# Side-chain recognition between a minibinder and an aryl carrier protein

The target was the bifunctional isochorismate lyase/aryl carrier protein from Actinomycetes, possibly a single domain of it.

Target sequence: MNTESRDRVRERIAAQLDIPPEVIADDDNLLDHGLDSVRVMALVESWRADGARVSFADLAESPTVRAWTDLLTR

Starting minibinder sequence: SIEAELRLLRRARRLFQQYLEENPDEPEAARRGDPEAARRYRVAREAVKIALADAERQIERAEAELERLNN

All structures and binding outcomes described here were predicted by computation, and none came from an assay.

## Binder residues facing target Phe56

Step 1 made the substitution F16N in helix 1 of the binder, where Phe16 lay against target Ser37, Met41 and Phe56. The change was predicted to impair binding severely, and the starting design remained the parent sequence. The variant could not be placed on the target with confidence. A small, polar amide was probably a poor replacement for a ring that covered methionine and phenylalanine side chains.

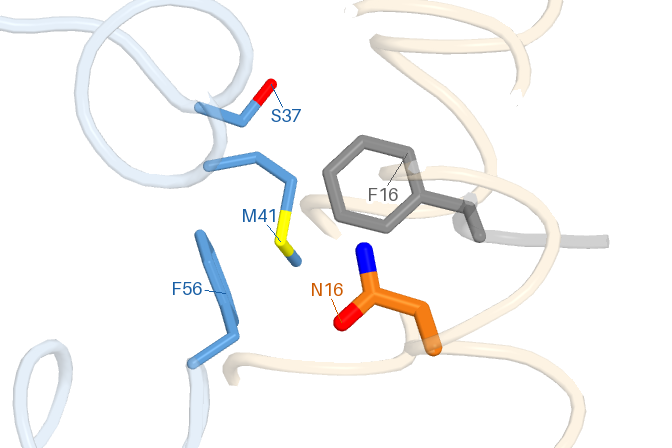
Binder substitution F16N, with the old side chain in gray, the new one in orange, and target Ser37, Met41 and Phe56 in blue. In every panel, a dashed line is a polar contact in that particular model; the text follows the consensus of the predictions, so the two can differ.

In step 2, A51Y replaced an alanine in binder helix 3 that also rested on target Phe56. Predicted binding was greatly reduced, and the substitution was dropped. No reliable bound arrangement emerged, which suggested that a space suited to a methyl group could not take a phenol ring.

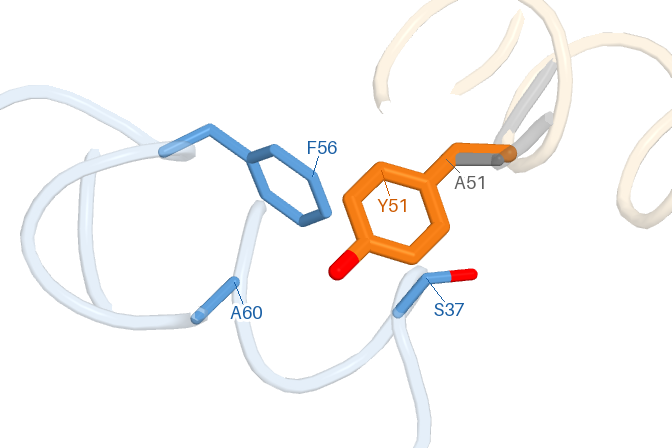
A51Y overlaid on the parent's pose, with target Ser37, Phe56 and Ala60.

## Around target Val38 and Ser37

Step 3 introduced L8E in helix 1, where binder Leu8 packed against target Val38. The predicted effect was negative, so leucine stayed. Glu8 only grazed the valine, and a carboxylate that prefers water presumably offered less to this nonpolar surface than leucine had.

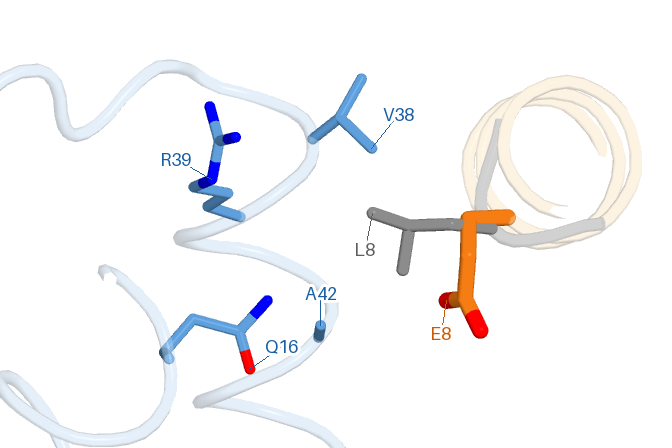
L8E beside target Gln16, Val38, Arg39 and Ala42.

One helical turn along, binder Ala12 also touched target Val38, and step 4 changed it by A12L. This was predicted to impair binding greatly, and it was not kept. The complex had no well-defined pose. Leucine, which forks at its gamma carbon, may have put bulk where the closely apposed helices could not accommodate it.

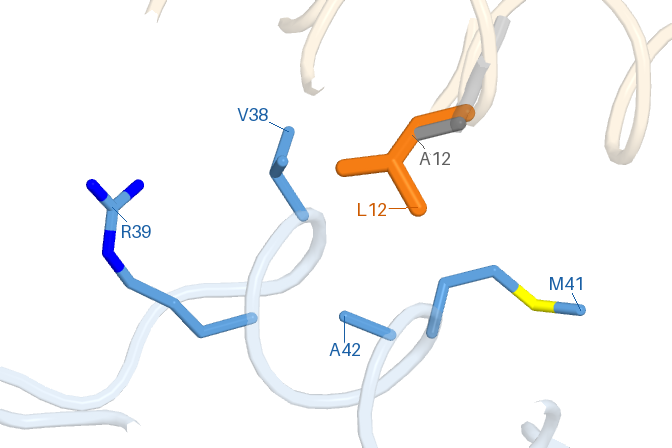
A12L superimposed on the parent's pose, with target Val38, Arg39, Met41 and Ala42.

Step 5, L9V, shortened another helix 1 side chain in contact with target Val38. Predicted binding was improved, and the variant became the parent sequence. Binder Val9 met the same target residue, so the contacts alone did not explain the gain. A compact, beta-branched side chain may simply have fitted more comfortably there.

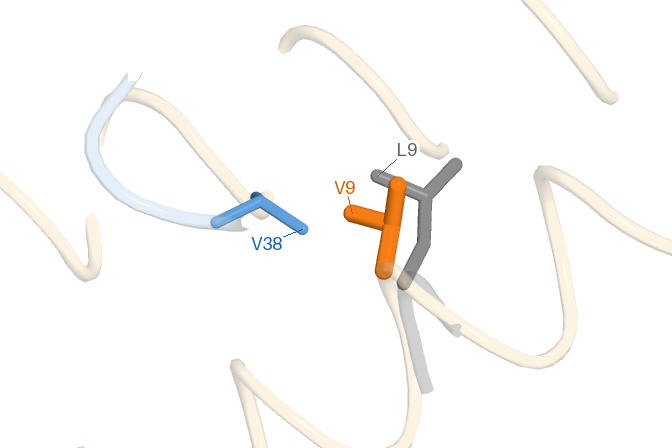
L9V next to target Val38.

In the new parent sequence, binder Ala12 lay against both Val38 and Met41 of the target. Step 6 tested A12R. The predicted effect was strongly negative, and alanine was retained. No dependable placement was found for the variant, probably because a long, charged side chain would have been confined among nonpolar groups.

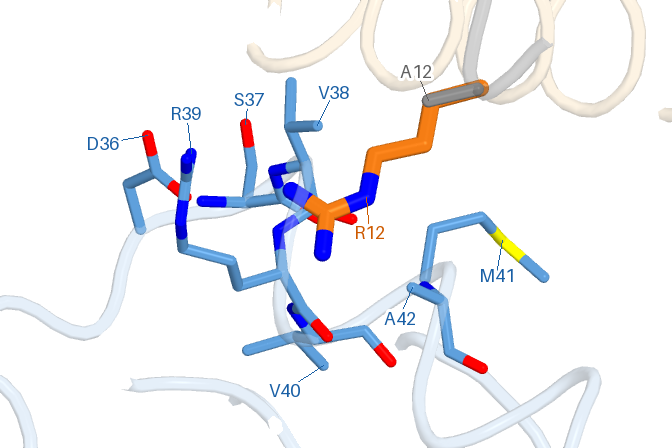
A12R laid onto the parent's pose, with target residues Asp36 through Ala42.

Step 7 made A55V in helix 3, where binder Ala55 just brushed target Val38. Predicted binding was reduced, and the parent sequence stood. Val55 made no more than the same marginal contact. Valine's lower preference for helices may have imposed a cost that no new packing repaid.

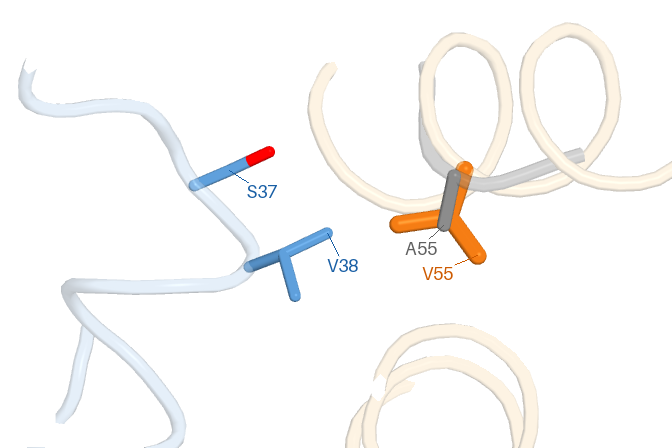
A55V near target Ser37 and Val38.

The neighboring binder residue, Asp54, was in only faint contact with target Ser37 when step 8 applied D54A. The substitution was predicted to impair binding sharply and was discarded. Ala54 touched the serine just as lightly, leaving the size of the loss unexplained. The polar side chain may have had a role that its direct contacts did not reveal.

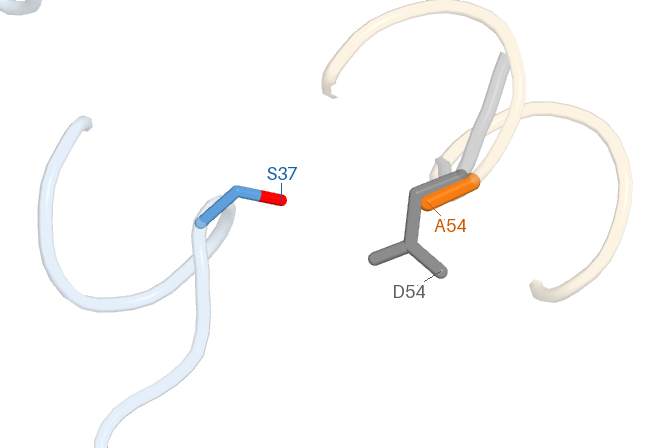
D54A alongside target Ser37.

## Binder helix 1 along the target helix from Val38 to Arg48

Step 9 introduced Y19E in helix 1, where binder Tyr19 had no persistent contact with the target. The predicted effect was positive, and Glu19 joined Val9 in the parent sequence. The glutamate formed a salt bridge with target Arg48, although binder Ala12 lost its contact with target Met41. The likely benefit was that a previously unengaged position now supplied a complementary charge.

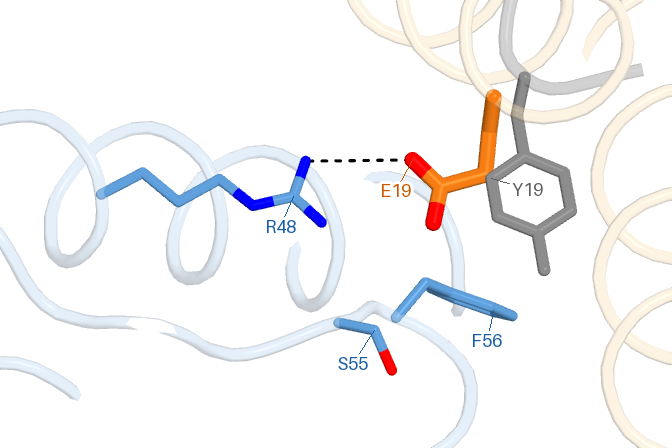
Y19E with target Arg48, Ser55 and Phe56.

Step 10 made A12I at the binder alanine that now packed only on target Val38. Predicted binding was essentially unchanged, and the parent sequence kept alanine. Ile12 reached target Val38, Met41 and Ala42, and binder Asp54 gained a hydrogen bond to target Ser37. However, packing was lost between binder Arg11 and target Glu45, and between binder Phe16 and target Ser37. Isoleucine's shape apparently could be accommodated where leucine's could not, through an adjustment whose gains and losses roughly cancelled.

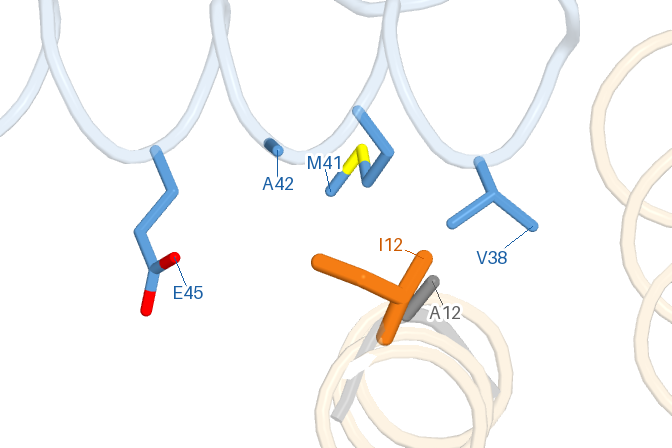
A12I among target Val38, Met41, Ala42 and Glu45.

With A12Y, step 11 placed an aromatic ring at the same binder position opposite target Val38. Predicted binding was much reduced, and the substitution was set aside. The variant lacked a convincing bound pose. A large, rigid ring probably exceeded whatever adjustment had made room for isoleucine.

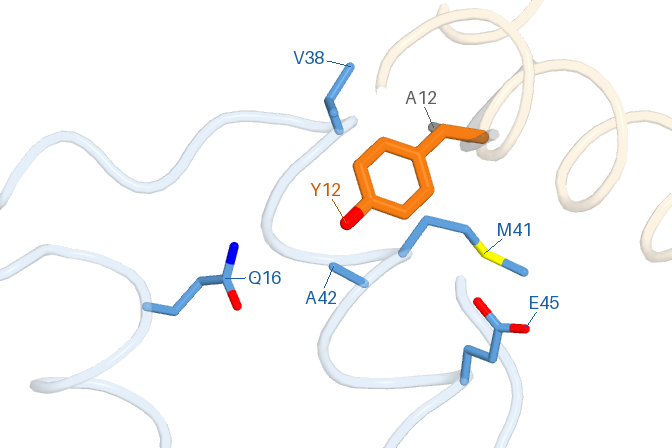
A12Y overlaid on the parent's pose, with target Gln16, Val38, Met41, Ala42 and Glu45.

Binder Leu15 sat against target Met41 and Glu45, and step 12 exchanged it for its isomer through L15I. This was predicted to impair binding, so leucine remained. Ile15 had the same partners, and the contacts gave no clear cause. Moving the branch closer to the backbone may have loosened the fit or strained the helix at this site.

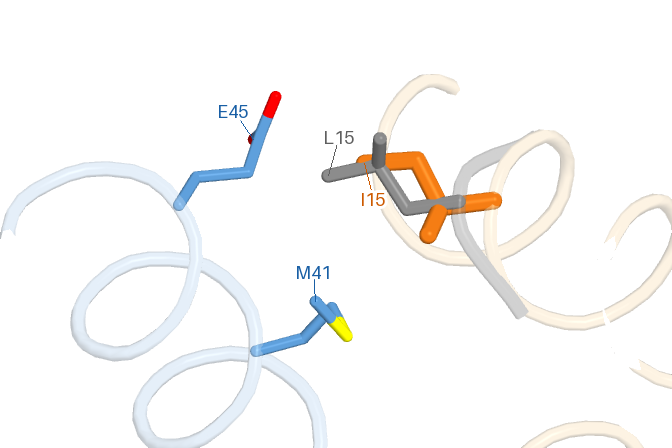
L15I against target Met41 and Glu45.

In step 13, V9I added a carbon to the binder valine that leaned on target Val38. The predicted effect was about neutral, and Val9 was carried forward. Ile9 preserved the contact. Since valine had outperformed leucine and isoleucine roughly matched valine, beta-branching seemed to matter more here than size.

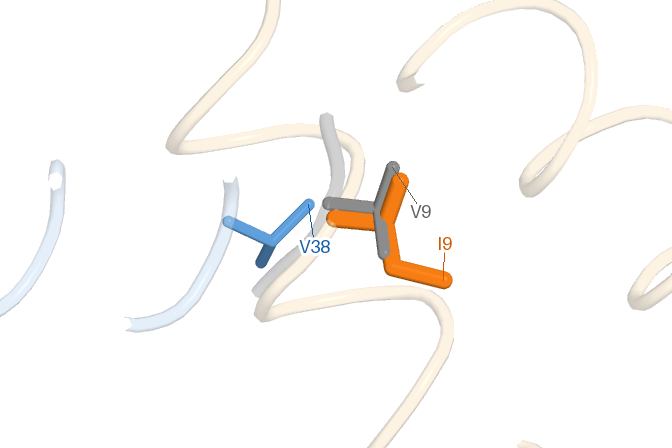
V9I beside target Val38.

## The target surface at Met41, Phe56 and Ala57

Step 14 brought A44Y into helix 3, where binder Ala44 scarcely reached target Ala57. The predicted effect was strongly negative, and the parent sequence was unaltered. Tyr44 packed against target Phe56 and Ala57 and hydrogen-bonded to the Ala57 backbone, while binder Ala12 regained target Met41. Binder Ala51, however, came away from target Phe56. The ring may have made its own contacts by wedging helix 3 out of a better position.

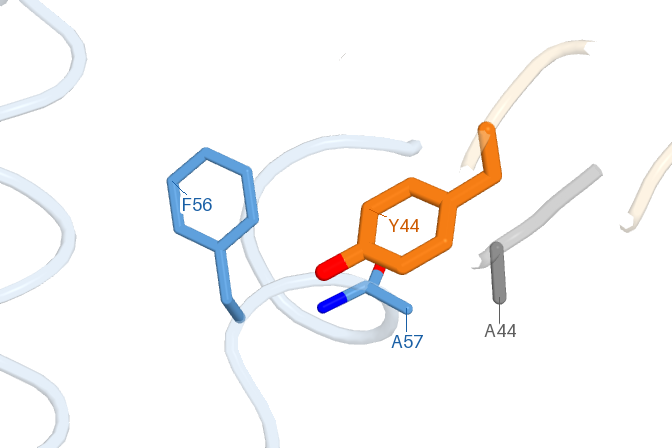
A44Y with target Phe56 and Ala57.

Step 15 applied F16Q to the binder ring that spanned target Ser37, Met41 and Phe56. Predicted binding was severely reduced, and phenylalanine was kept. Gln16 held on to Met41 alone, and a renewed contact between binder Ala12 and that methionine did not compensate. Together with the asparagine variant, this suggested that the site needed a broad hydrophobic side chain able to reach Phe56 as well.

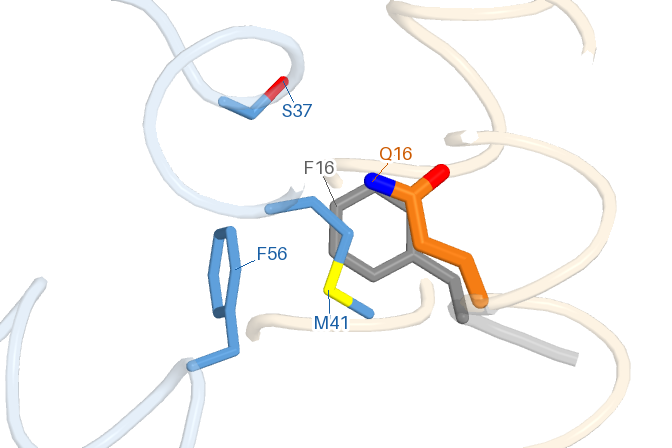
F16Q facing target Ser37, Met41 and Phe56.

## The start of the target helix, Ser37 to Arg39

In step 16, D54N converted the binder carboxylate that skimmed target Ser37 into an amide. Predicted binding was effectively unchanged, and Asp54 stayed in the parent sequence. Asn54 had no lasting contact with the target. Neither the negative charge nor the touch on the serine therefore appeared essential. Given the result with alanine, a polar group of about this size may have been what mattered.

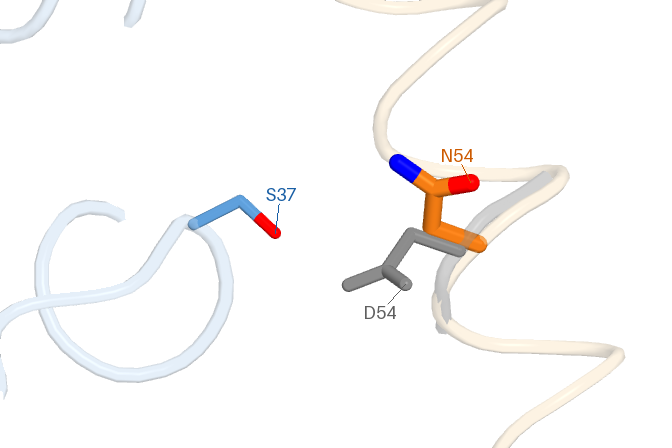
D54N near target Ser37.

Step 17 made L8Y at the helix 1 leucine resting on target Val38. The substitution was predicted to impair binding greatly and was not adopted. Binder Tyr8 lay across target Val38, Arg39 and Ala42 and formed a hydrogen bond with target Gln16. Meanwhile, binder Glu5 lost its salt bridge to target Arg39, and binder Arg11 no longer packed against target Glu45. The ring probably disturbed neighboring interactions that were worth more than those it added.

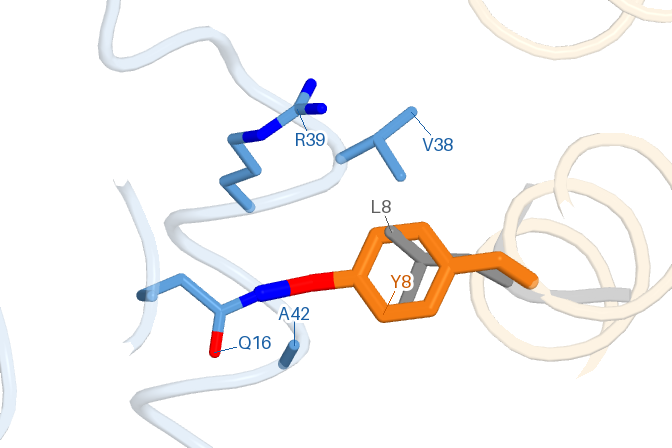
L8Y among target Gln16, Val38, Arg39 and Ala42.

## The interface as a whole

The best design was the parent sequence established in step 9, which carried L9V and Y19E. Its predicted binding was greatly improved over that of the starting design, and its interface was modelled with confidence.

Final sequence: SIEAELRLVRRARRLFQQELEENPDEPEAARRGDPEAARRYRVAREAVKIALADAERQIERAEAELERLNN

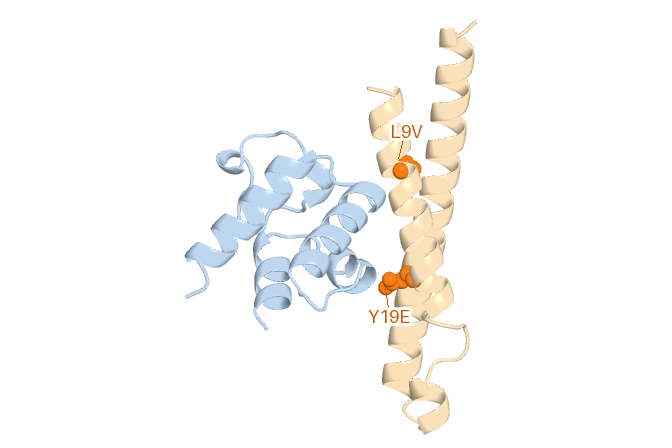
The final complex, with the target in pale blue, the binder in pale orange, and the substituted side chains Val9 and Glu19 as orange spheres.

The predictions favored a closely fitted nonpolar face on binder helix 1. Leu8, Val9 and Ala12 gathered around target Val38, with isoleucine an acceptable alternative at position 9 or 12. Leucine was preferred to isoleucine at position 15, over target Met41 and Glu45. The aromatic Phe16 linked target Ser37, Met41 and Phe56, while the small Val48 and Ala51 of binder helix 3 completed the packing on Phe56.

Around this core, the favored design paired binder Glu5 with target Arg39, binder Arg11 with target Glu45, and binder Glu19 with target Arg48. Only the last pairing was tested by direct substitution. On helix 3, the predictions supported alanine at positions 44 and 55, and aspartate or asparagine at 54.

The changes to avoid, as predicted, were polar replacements at binder positions 8 and 16, leucine, arginine or tyrosine at 12, alanine at 54, and valine at 55. Tyrosine was also disfavored at 8, 44 and 51, even where it added contacts. The modelled target favored side chains that fitted the existing space, with complementary charges at the rim.